User: The target is a ParA family protein from Hymenobacter.

Target sequence: MRILTFANNKGGVGKTTSALSVAHRLAELGKRVLFIDADPQANASTASGLPAEHPHLGLALTEGEGVPTLASLCYPLSTGLSMVRSARIMAQQEKGFGNSPDYQFFFRQQLEEVRSHFEYVIIDTAPNLGPLTVSALVASEAVFIPLQPNLFGSEGMTALIEMVARLKRNFNPELRVGGIFFTKYSPTYRKALHHQYARDIQADPALTALIMQQTIRENVSLDEAQSMQRSVYDWAPNSNGAADYRGLTAEILTRIS

Starting binder: SEEERRKAKEEAEKLKEKVKRAEHPNLTFLAALDLFRRTGSPDAVEVLRMLIEFAKKNEKYKYYVEQYKKLKEEALRKAQ

In silico complex, binder last:
């Protein structure tokens, strides 16, 4: 069972779209995939159309009798893909979760019960360094980081990379930055500032080896697919967004092999 | 091969027991879908049917019924 986290330095950079599109692509390739929506904003859950009656991850974060296991929260979303949904009330539940002893091991421990059912686990986190992000990283072999190359695009990147290094030393020797990939970007764009931000990031010696070859173009089909609660591969199989995420998934599989 | 069919039937029987014990119905459903995709086993299809009937009778699982039916129908259609 391979556990991968998508994390970022700020919101609005395409993290949830990337995590969902990679999970759906792995399922199309015949893999058994669990997607965990660990972001209290619940954008992945909303974009996937899970029923409101289905229990959310926040219920497993509490202490006490009758607390559901992660295994009981798995919803069969599509062929080869299951999801644990989020809910906005989870932001309040996360505060108590972060005060529990050993909270950092929550996903590692809970995912052991489901390891025979899934080949891949994809965890989508909030754009912060909170307790759920820590627990996700402590369970993961790699983190993949979307980055929009603009004036403020790399803000918080240093803090995220430093957290990964600290968690690797203290809790998870297998953890690494699997890759950083540009979103809302194309090498063929005609905007000089756009390319300059990308070049400056690529020139940073701490980041150069981590920058992935595949980029994700801005593409209306990605937003349309989310509004229709469908994967980009089902909604617009021939779109640039679908092609880019197929390429990203292939590069991810190469980098973790 | 006859050996592959025998192993698929044994695996399906284990899943039928999980349905009877109400052991993680959603995970059992996924395992039955995977077994059907790998093998075409009619016993895997029976497990899917049993889980739909279980979900119809269980208040906690009634809201899964339509999703279970949808996924079963998709799996059967793709096998043709």
């Amino acid at each position: 069972m391979r556990i991968l986290t998508f994390a970022n330095n700020k919101g609005g950079v395409g993290k949830t779209t990337s995590a969902l599109s990679v999970a759906h692509r792995l399922a199309e390739l015949g893999k058994r995939v669990l997607f965990i929506d660990a972001d209290p904003q619940a954008n992945a859950s909303t974009a996937s159309g899970l029923p409101a009656e289905h229990p959310h991850l926040g219920l497993a974060l509490t202490e006490g009798e009758g607390v559901p296991t992660l295994a009981s929260l798995c919803y069969p979303l599509s062929t080869g893909l299951s999801m644990v949904r989020s809910a906005r009330i989870m932001a309040q539940q996360e505060k108590g979760f972060g005060n529990s002893p050993d909270y950092q091991f929550f996903f590692r421990q809970q995912l052991e019960e489901v390891r025979s059912h899934f080949e891949y686990v994809i965890i989508d986190t909030a754009p912060n360094l909170g307790p759920l992000t820590v627990s996700a990283l402590v369970a993961s072999e790699a983190v993949f980081i979307p980055l929009q190359p603009n004036l403020f695009g790399s803000e918080g990147m240093t803090a995220l990379i430093e957290m990964v290094a600290r968690l690797k030393r203290n809790f998870n020797p297998e953890l690494r930055v699997g890759g950083i990939f540009f979103t809302k970007y194309s090498p063929t764009y005609r905007k000089a500032l756009h390319h300059q931000y990308a070049r400056d990031i690529q020139a940073d010696p701490a980041l150069t080896a981590l920058i992935m070859q595949q980029t994700i173009r801005e593409n209306v089909s990605l937003d349309e697919a989310q509004s229709m609660q469908r994967s980009v591969y089902d909604w617009a199989p021939n779109s640039n967004g679908a092609a880019d995420y197929r390429g990203l998934t292939a590069e991810i599989l190469t980098r973790i092999s | 091969s006859e050996e592959e069919r025998r192993k698929a039937k044994e695996e399906a029987e284990k899943l039928k027991e999980k349905v009877k014990r109400a052991e993680h119905p959603n995970l059992t459903f996924l395992a039955a879908l995977d077994l059907f995709r790998r093998t075409g086993s009619p016993d895997a299809v029976e497990v899917l049917r049993m889980l739909i009937e279980f979900a119809k009778k269980n208040e906690k699982y009634k809201y899964y019924v339509e999703q279970y039916k949808k996924l079963k129908e998709e799996a059967l259609r793709k096998a043709q």

Expert: All structures and binding effects here, however plausible, are computed rather than measured.

User: Is glutamate in place of the binder's Asp43 a predicted upgrade or downgrade?

Expert: A downgrade. Neither side chain makes steady contact with the target from this spot in helix 3, so the contacts don't explain the loss. The starting design remains the incumbent.

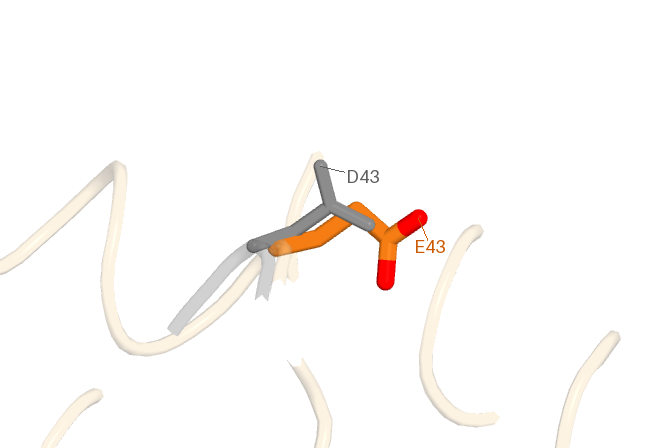
Glutamate in place of Asp43, with no target residue close enough to draw; in close-ups, the old side chain is gray, the new one orange and target residues blue. In every panel, a dashed line is a polar contact in that particular model; the text goes by what most predictions agree on, which may be fewer bonds.

User: Could glutamate in place of Leu71 boost binding?

Expert: No, predicted binding falls sharply. Leu71, in binder helix 4, rests against Pro76 and Ser78 on a target strand, whereas the glutamate design has no reliable docked arrangement. A charge is probably costly against the nonpolar proline ring.

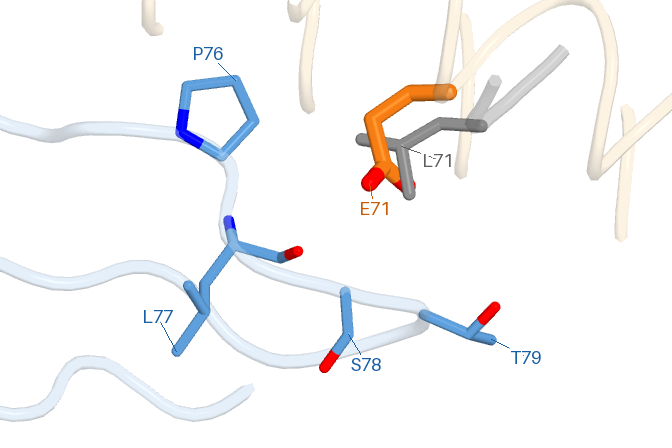
Glutamate in place of Leu71, beside target Pro76, Leu77, Ser78 and Thr79.

User: Tighter or looser binding with tyrosine in place of Leu27?

Expert: Looser, the prediction says. From binder helix 2, leucine nestles among the target's Ala71, Cys74, His117 and Phe118. Tyrosine touches Val114 and hydrogen-bonds to His117 but gives up the other partners, and binder His24 loses its hydrogen bond to target Glu113. The ring seems too bulky to sit where leucine does.

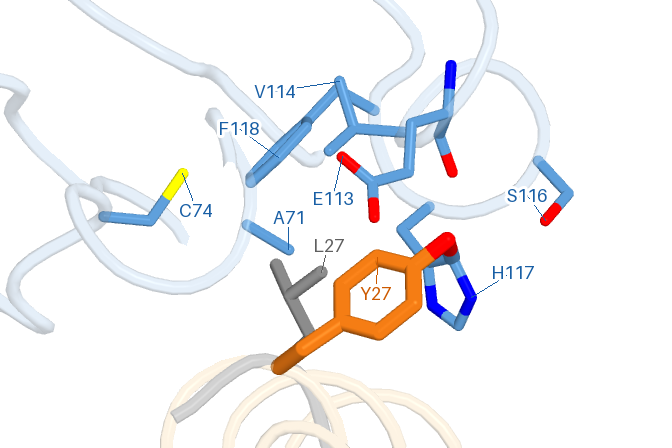
Tyrosine in place of Leu27, with target Ala71, Cys74, Val114, His117 and Phe118.

User: Where does arginine in place of Lys20 land relative to the incumbent?

Expert: Above it in the predictions, so this design becomes the incumbent. Neither residue steadily touches the target from helix 1, and binder Arg37 even loses contact with target Thr79. The contacts leave the gain unexplained.

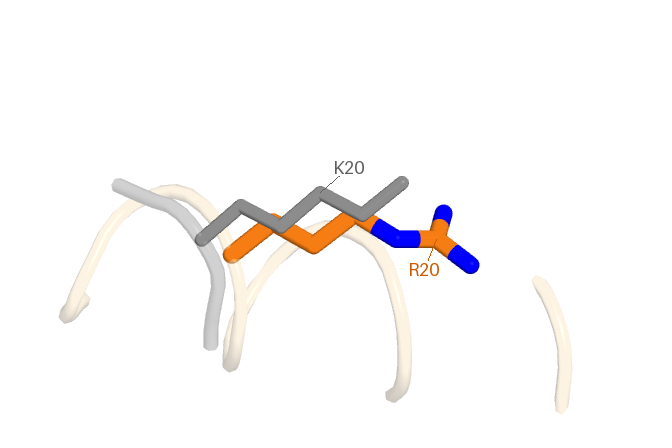
Arginine in place of Lys20, with no target residue near enough to show.

User: Would lysine in place of Leu27 leave binding unaffected?

Expert: No, predicted binding drops steeply, and the model cannot place the binder with confidence. The target patch around Ala71, Cys74 and Phe118 is largely nonpolar, so it probably offers little to compensate for burying lysine's charge.

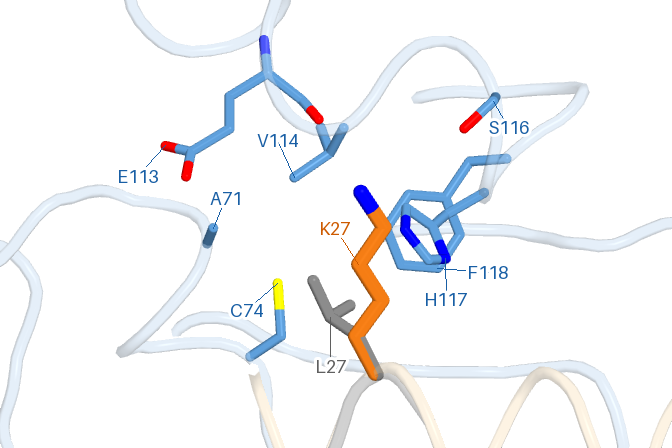
Lysine in place of Leu27, overlaid on the earlier design's pose near target Ala71, Cys74, His117 and Phe118.

User: Is phenylalanine in place of Gln67 beneficial, detrimental or neutral?

Expert: Strongly detrimental, as computed. Gln67, in helix 4, lies against target Tyr75 and hydrogen-bonds to the backbone of Pro76 and Leu77. With phenylalanine, no dependable complex emerges, perhaps because its ring cannot replace those bonds.

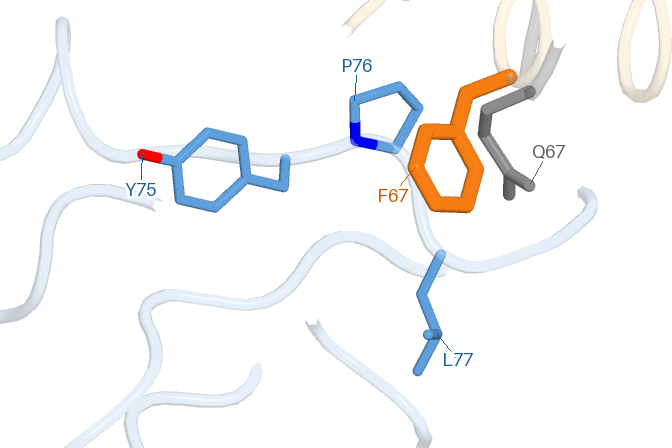
Phenylalanine in place of Gln67, next to target Tyr75, Pro76 and Leu77.

User: Is arginine in place of Lys70 an upgrade or a downgrade?

Expert: A predicted upgrade, and the new incumbent, carrying Arg20 along. This helix 4 position has no lasting target contact before or after. Elsewhere, binder Leu33 now meets target Thr79, and binder Arg37 gains hydrogen bonds to the backbone of target Ala27 and Lys31. The benefit may therefore be indirect.

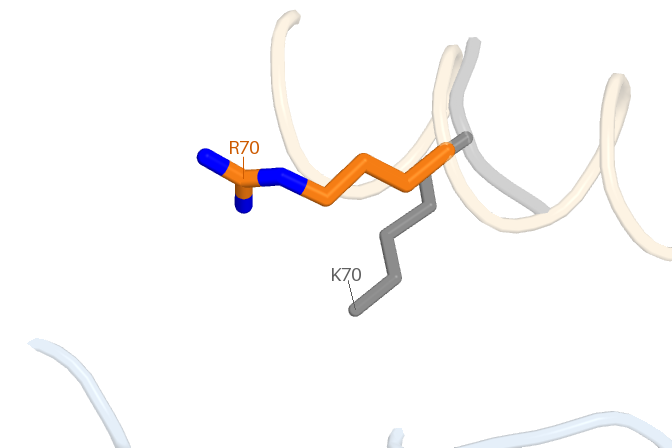
Arginine in place of Lys70, with no target residue within drawing range.

User: Might glutamate in place of Arg37 strengthen binding?

Expert: No, it is predicted to weaken it greatly. From helix 2, arginine hydrogen-bonds to the backbone of target Ala27, Gly30 and Lys31 and leans on Gly30 and Thr79. Glutamate only grazes Thr79, and binder Leu33 loses that residue. Arginine probably donates its bonds to backbone carbonyls, which a shorter, negative side chain cannot do.

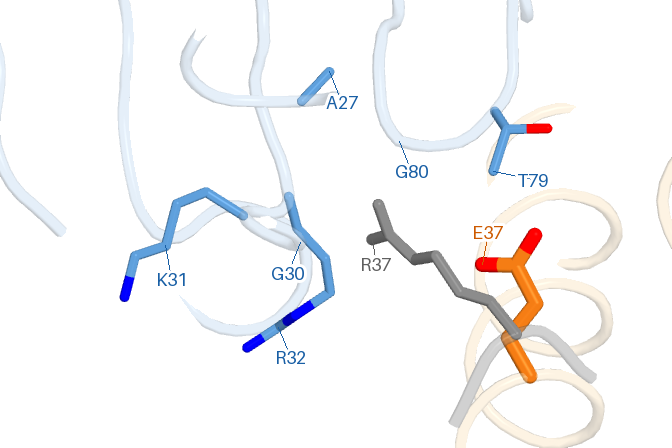
Glutamate in place of Arg37, with target Ala27, Gly30, Lys31 and Thr79.

User: Does alanine in place of Leu33 make binding tighter or looser?

Expert: Looser, by prediction. Leucine reaches from helix 2 to target Thr79, while alanine makes no steady contact. Binder Glu74 gains a hydrogen bond to Thr79, but Arg37 loses its bonds to target Ala27 and Lys31. Leucine's bulk may help seat this part of the helix.

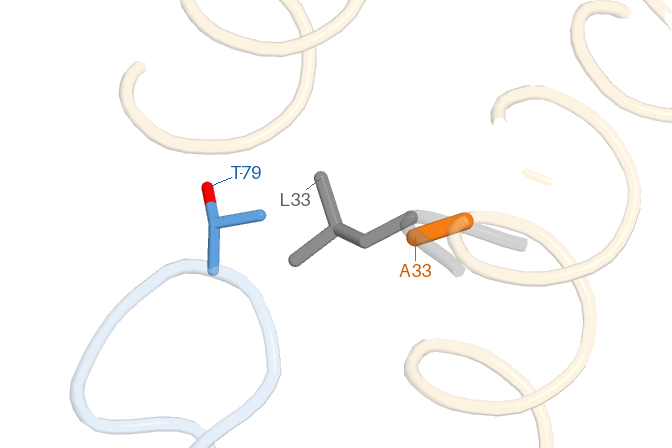
Alanine in place of Leu33, beside target Thr79.

User: How does glutamate in place of Tyr64 compare with the incumbent?

Expert: It is predicted to land below it. Like tyrosine, glutamate reaches from helix 4 to hydrogen-bond with target His54 and touch Tyr75, but it no longer packs against His54. Among other shifts, binder Leu33 loses target Thr79. The aromatic face apparently supplies something the hydrogen bond alone does not.

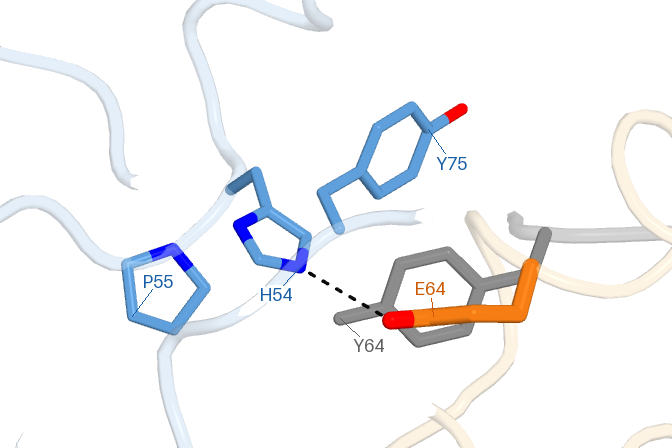
Glutamate in place of Tyr64, near target His54, Pro55 and Tyr75.

User: Is it true that glutamine in place of Leu30 makes no difference to binding?

Expert: No, predicted binding rises, and this design takes over as the incumbent, keeping Arg20 and Arg70. Leucine, in helix 2, touches target Pro76 and Ser82. Glutamine instead sits against Gly80 and hydrogen-bonds to Ser82 and the backbone of Ser78, Gly80 and Leu81. Its amide can both donate and accept, which likely satisfies polar groups in this target turn that leucine cannot.

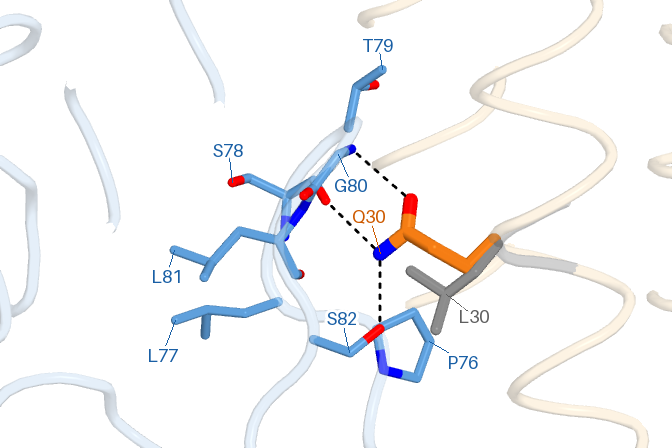
Glutamine in place of Leu30, with the target stretch from Pro76 to Ser82.

User: Which label fits phenylalanine in place of Leu71: beneficial, detrimental or neutral?

Expert: Detrimental, by a wide predicted margin. The ring keeps leucine's contacts with target Pro76 and Ser78 and adds Leu77. However, binder Gln30 shifts its packing from target Gly80 to Pro76, and Arg37 loses its bonds to target Ala27 and Lys31. The extra bulk may nudge helix 2 out of position.

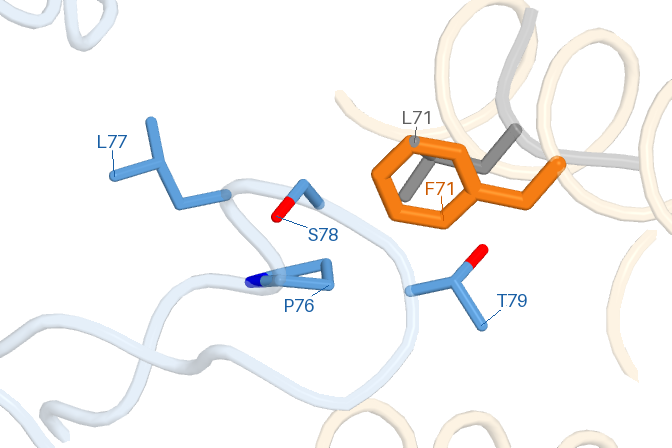
Phenylalanine in place of Leu71, against target Pro76, Leu77 and Ser78.

User: Upgrade or downgrade for threonine in place of Phe29?

Expert: Neither; the prediction is a sideways move, and the incumbent stays. Both residues touch target Pro76 from helix 2, and binder Gln30 now touches it too. That contact seems not to need an aromatic ring.

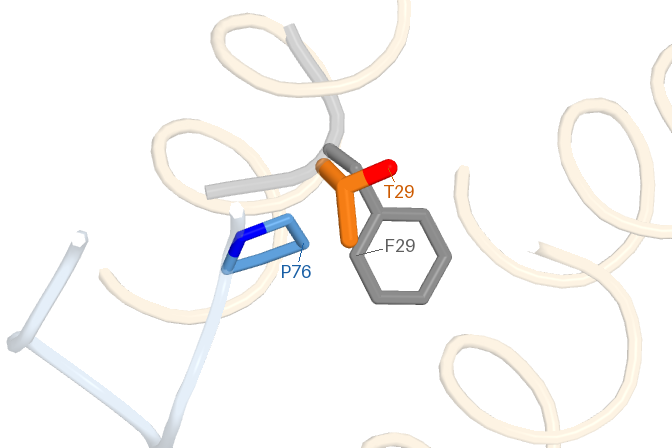
Threonine in place of Phe29, beside target Pro76.

User: Could tyrosine in place of Gln67 improve binding?

Expert: No, predicted binding is much weaker. Tyrosine keeps contact with target Tyr75 and reaches Pro51, but forfeits glutamine's backbone bonds to Pro76 and Leu77. Binder Tyr63 also loses its bond to target Glu53 and its packing on His54, and new hydrogen bonds elsewhere do not compensate. As with phenylalanine, a ring seems a poor substitute for the amide.

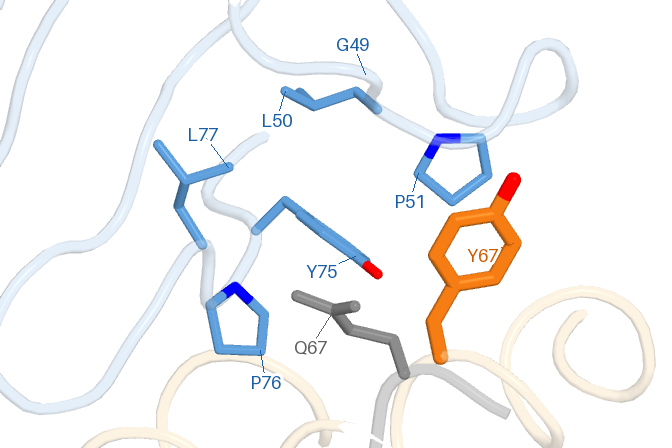
Tyrosine in place of Gln67, with target Pro51, Tyr75, Pro76 and Leu77.

User: Tighter or looser with glutamine in place of Leu71?

Expert: Far looser, as modelled. Glutamine still touches target Ser78 but trades packing on Pro76 for a hydrogen bond to its backbone, while binder Arg37 loses its bond to target Lys31. Together with the glutamate and phenylalanine designs, this suggests the position needs both leucine's nonpolar character and its shape.

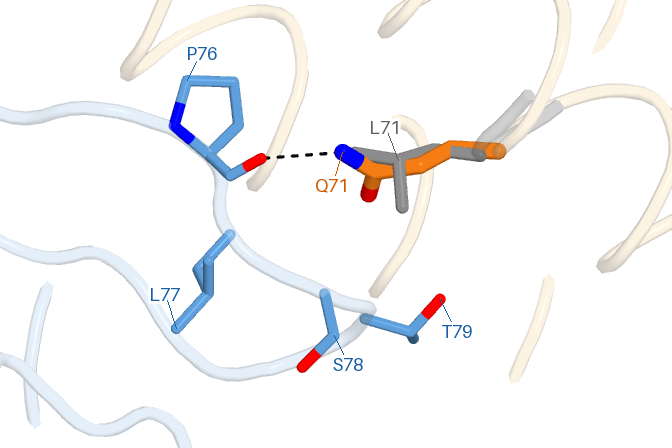
Glutamine in place of Leu71, near target Pro76 and Ser78.

User: Where does tyrosine in place of Gln30 stand against the incumbent?

Expert: Far below it in the predictions, with no trustworthy placement on the target. The ring is probably too large for a space that takes leucine or glutamine, and unable to reproduce the amide's bonds around target Ser78, Gly80, Leu81 and Ser82.

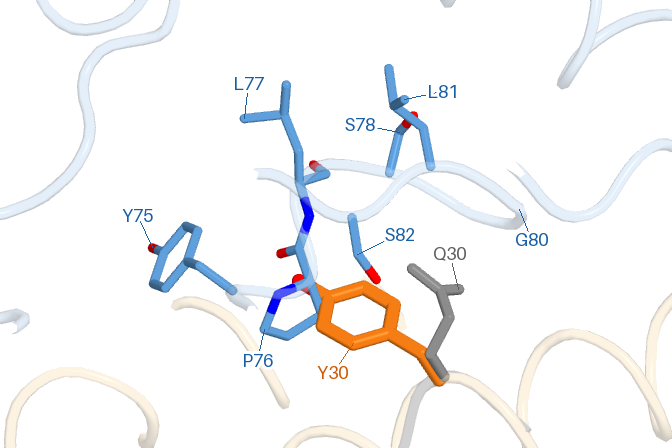
Tyrosine in place of Gln30, overlaid on the earlier design's pose near target Ser78, Gly80, Leu81 and Ser82.

User: Which design is best overall?

Expert: The one with arginine in place of both Lys20 and Lys70, and glutamine in place of Leu30. It is predicted to bind far better than the starting design, with a confidently modelled interface.

Its sequence: SEEERRKAKEEAEKLKEKVRRAEHPNLTFQAALDLFRRTGSPDAVEVLRMLIEFAKKNEKYKYYVEQYKRLKEEALRKAQ

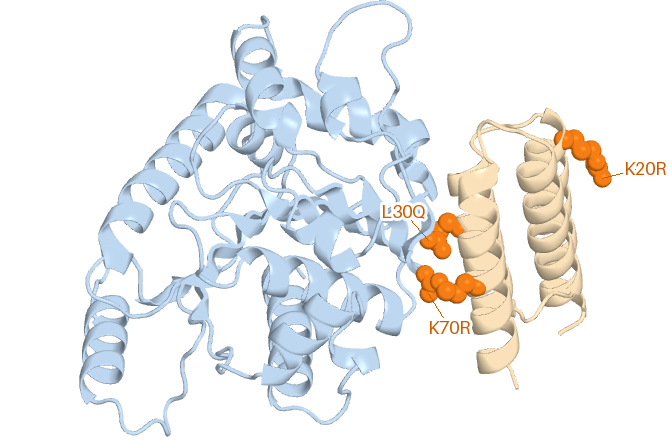
The whole final complex, with the target pale blue, the binder pale orange and side chains that differ from the start as orange spheres.

User: What does this target want from a binder?

Expert: The predictions favor binder helices 2 and 4 gripping the target strand around Pro76, with side chains that hydrogen-bond to the target's backbone. Gln30 does this at the turn around Gly80, Gln67 at Pro76 and Leu77, and Arg37 at target Ala27, Gly30 and Lys31. Binder Asn26 adds a backbone bond to Cys74, though no mutation tests it.

For packing, they favor leucine at binder position 27 for the patch by Phe118, at 33 for Thr79 and at 71 for Pro76 and Ser78, plus tyrosine at 64 for His54 and Tyr75. Binder Tyr63 and Tyr68 also make contact but are untested, and position 29 tolerates threonine. Away from the interface, arginine is preferred at 20 and 70 and aspartate at 43, for unclear reasons.

They disfavor aromatic rings at binder positions 27, 30, 67 and 71, lysine at 27, glutamate at 37, 64 or 71, glutamine at 71 and alanine at 33. A new contact seems to help little when it costs the existing packing or backbone bonds.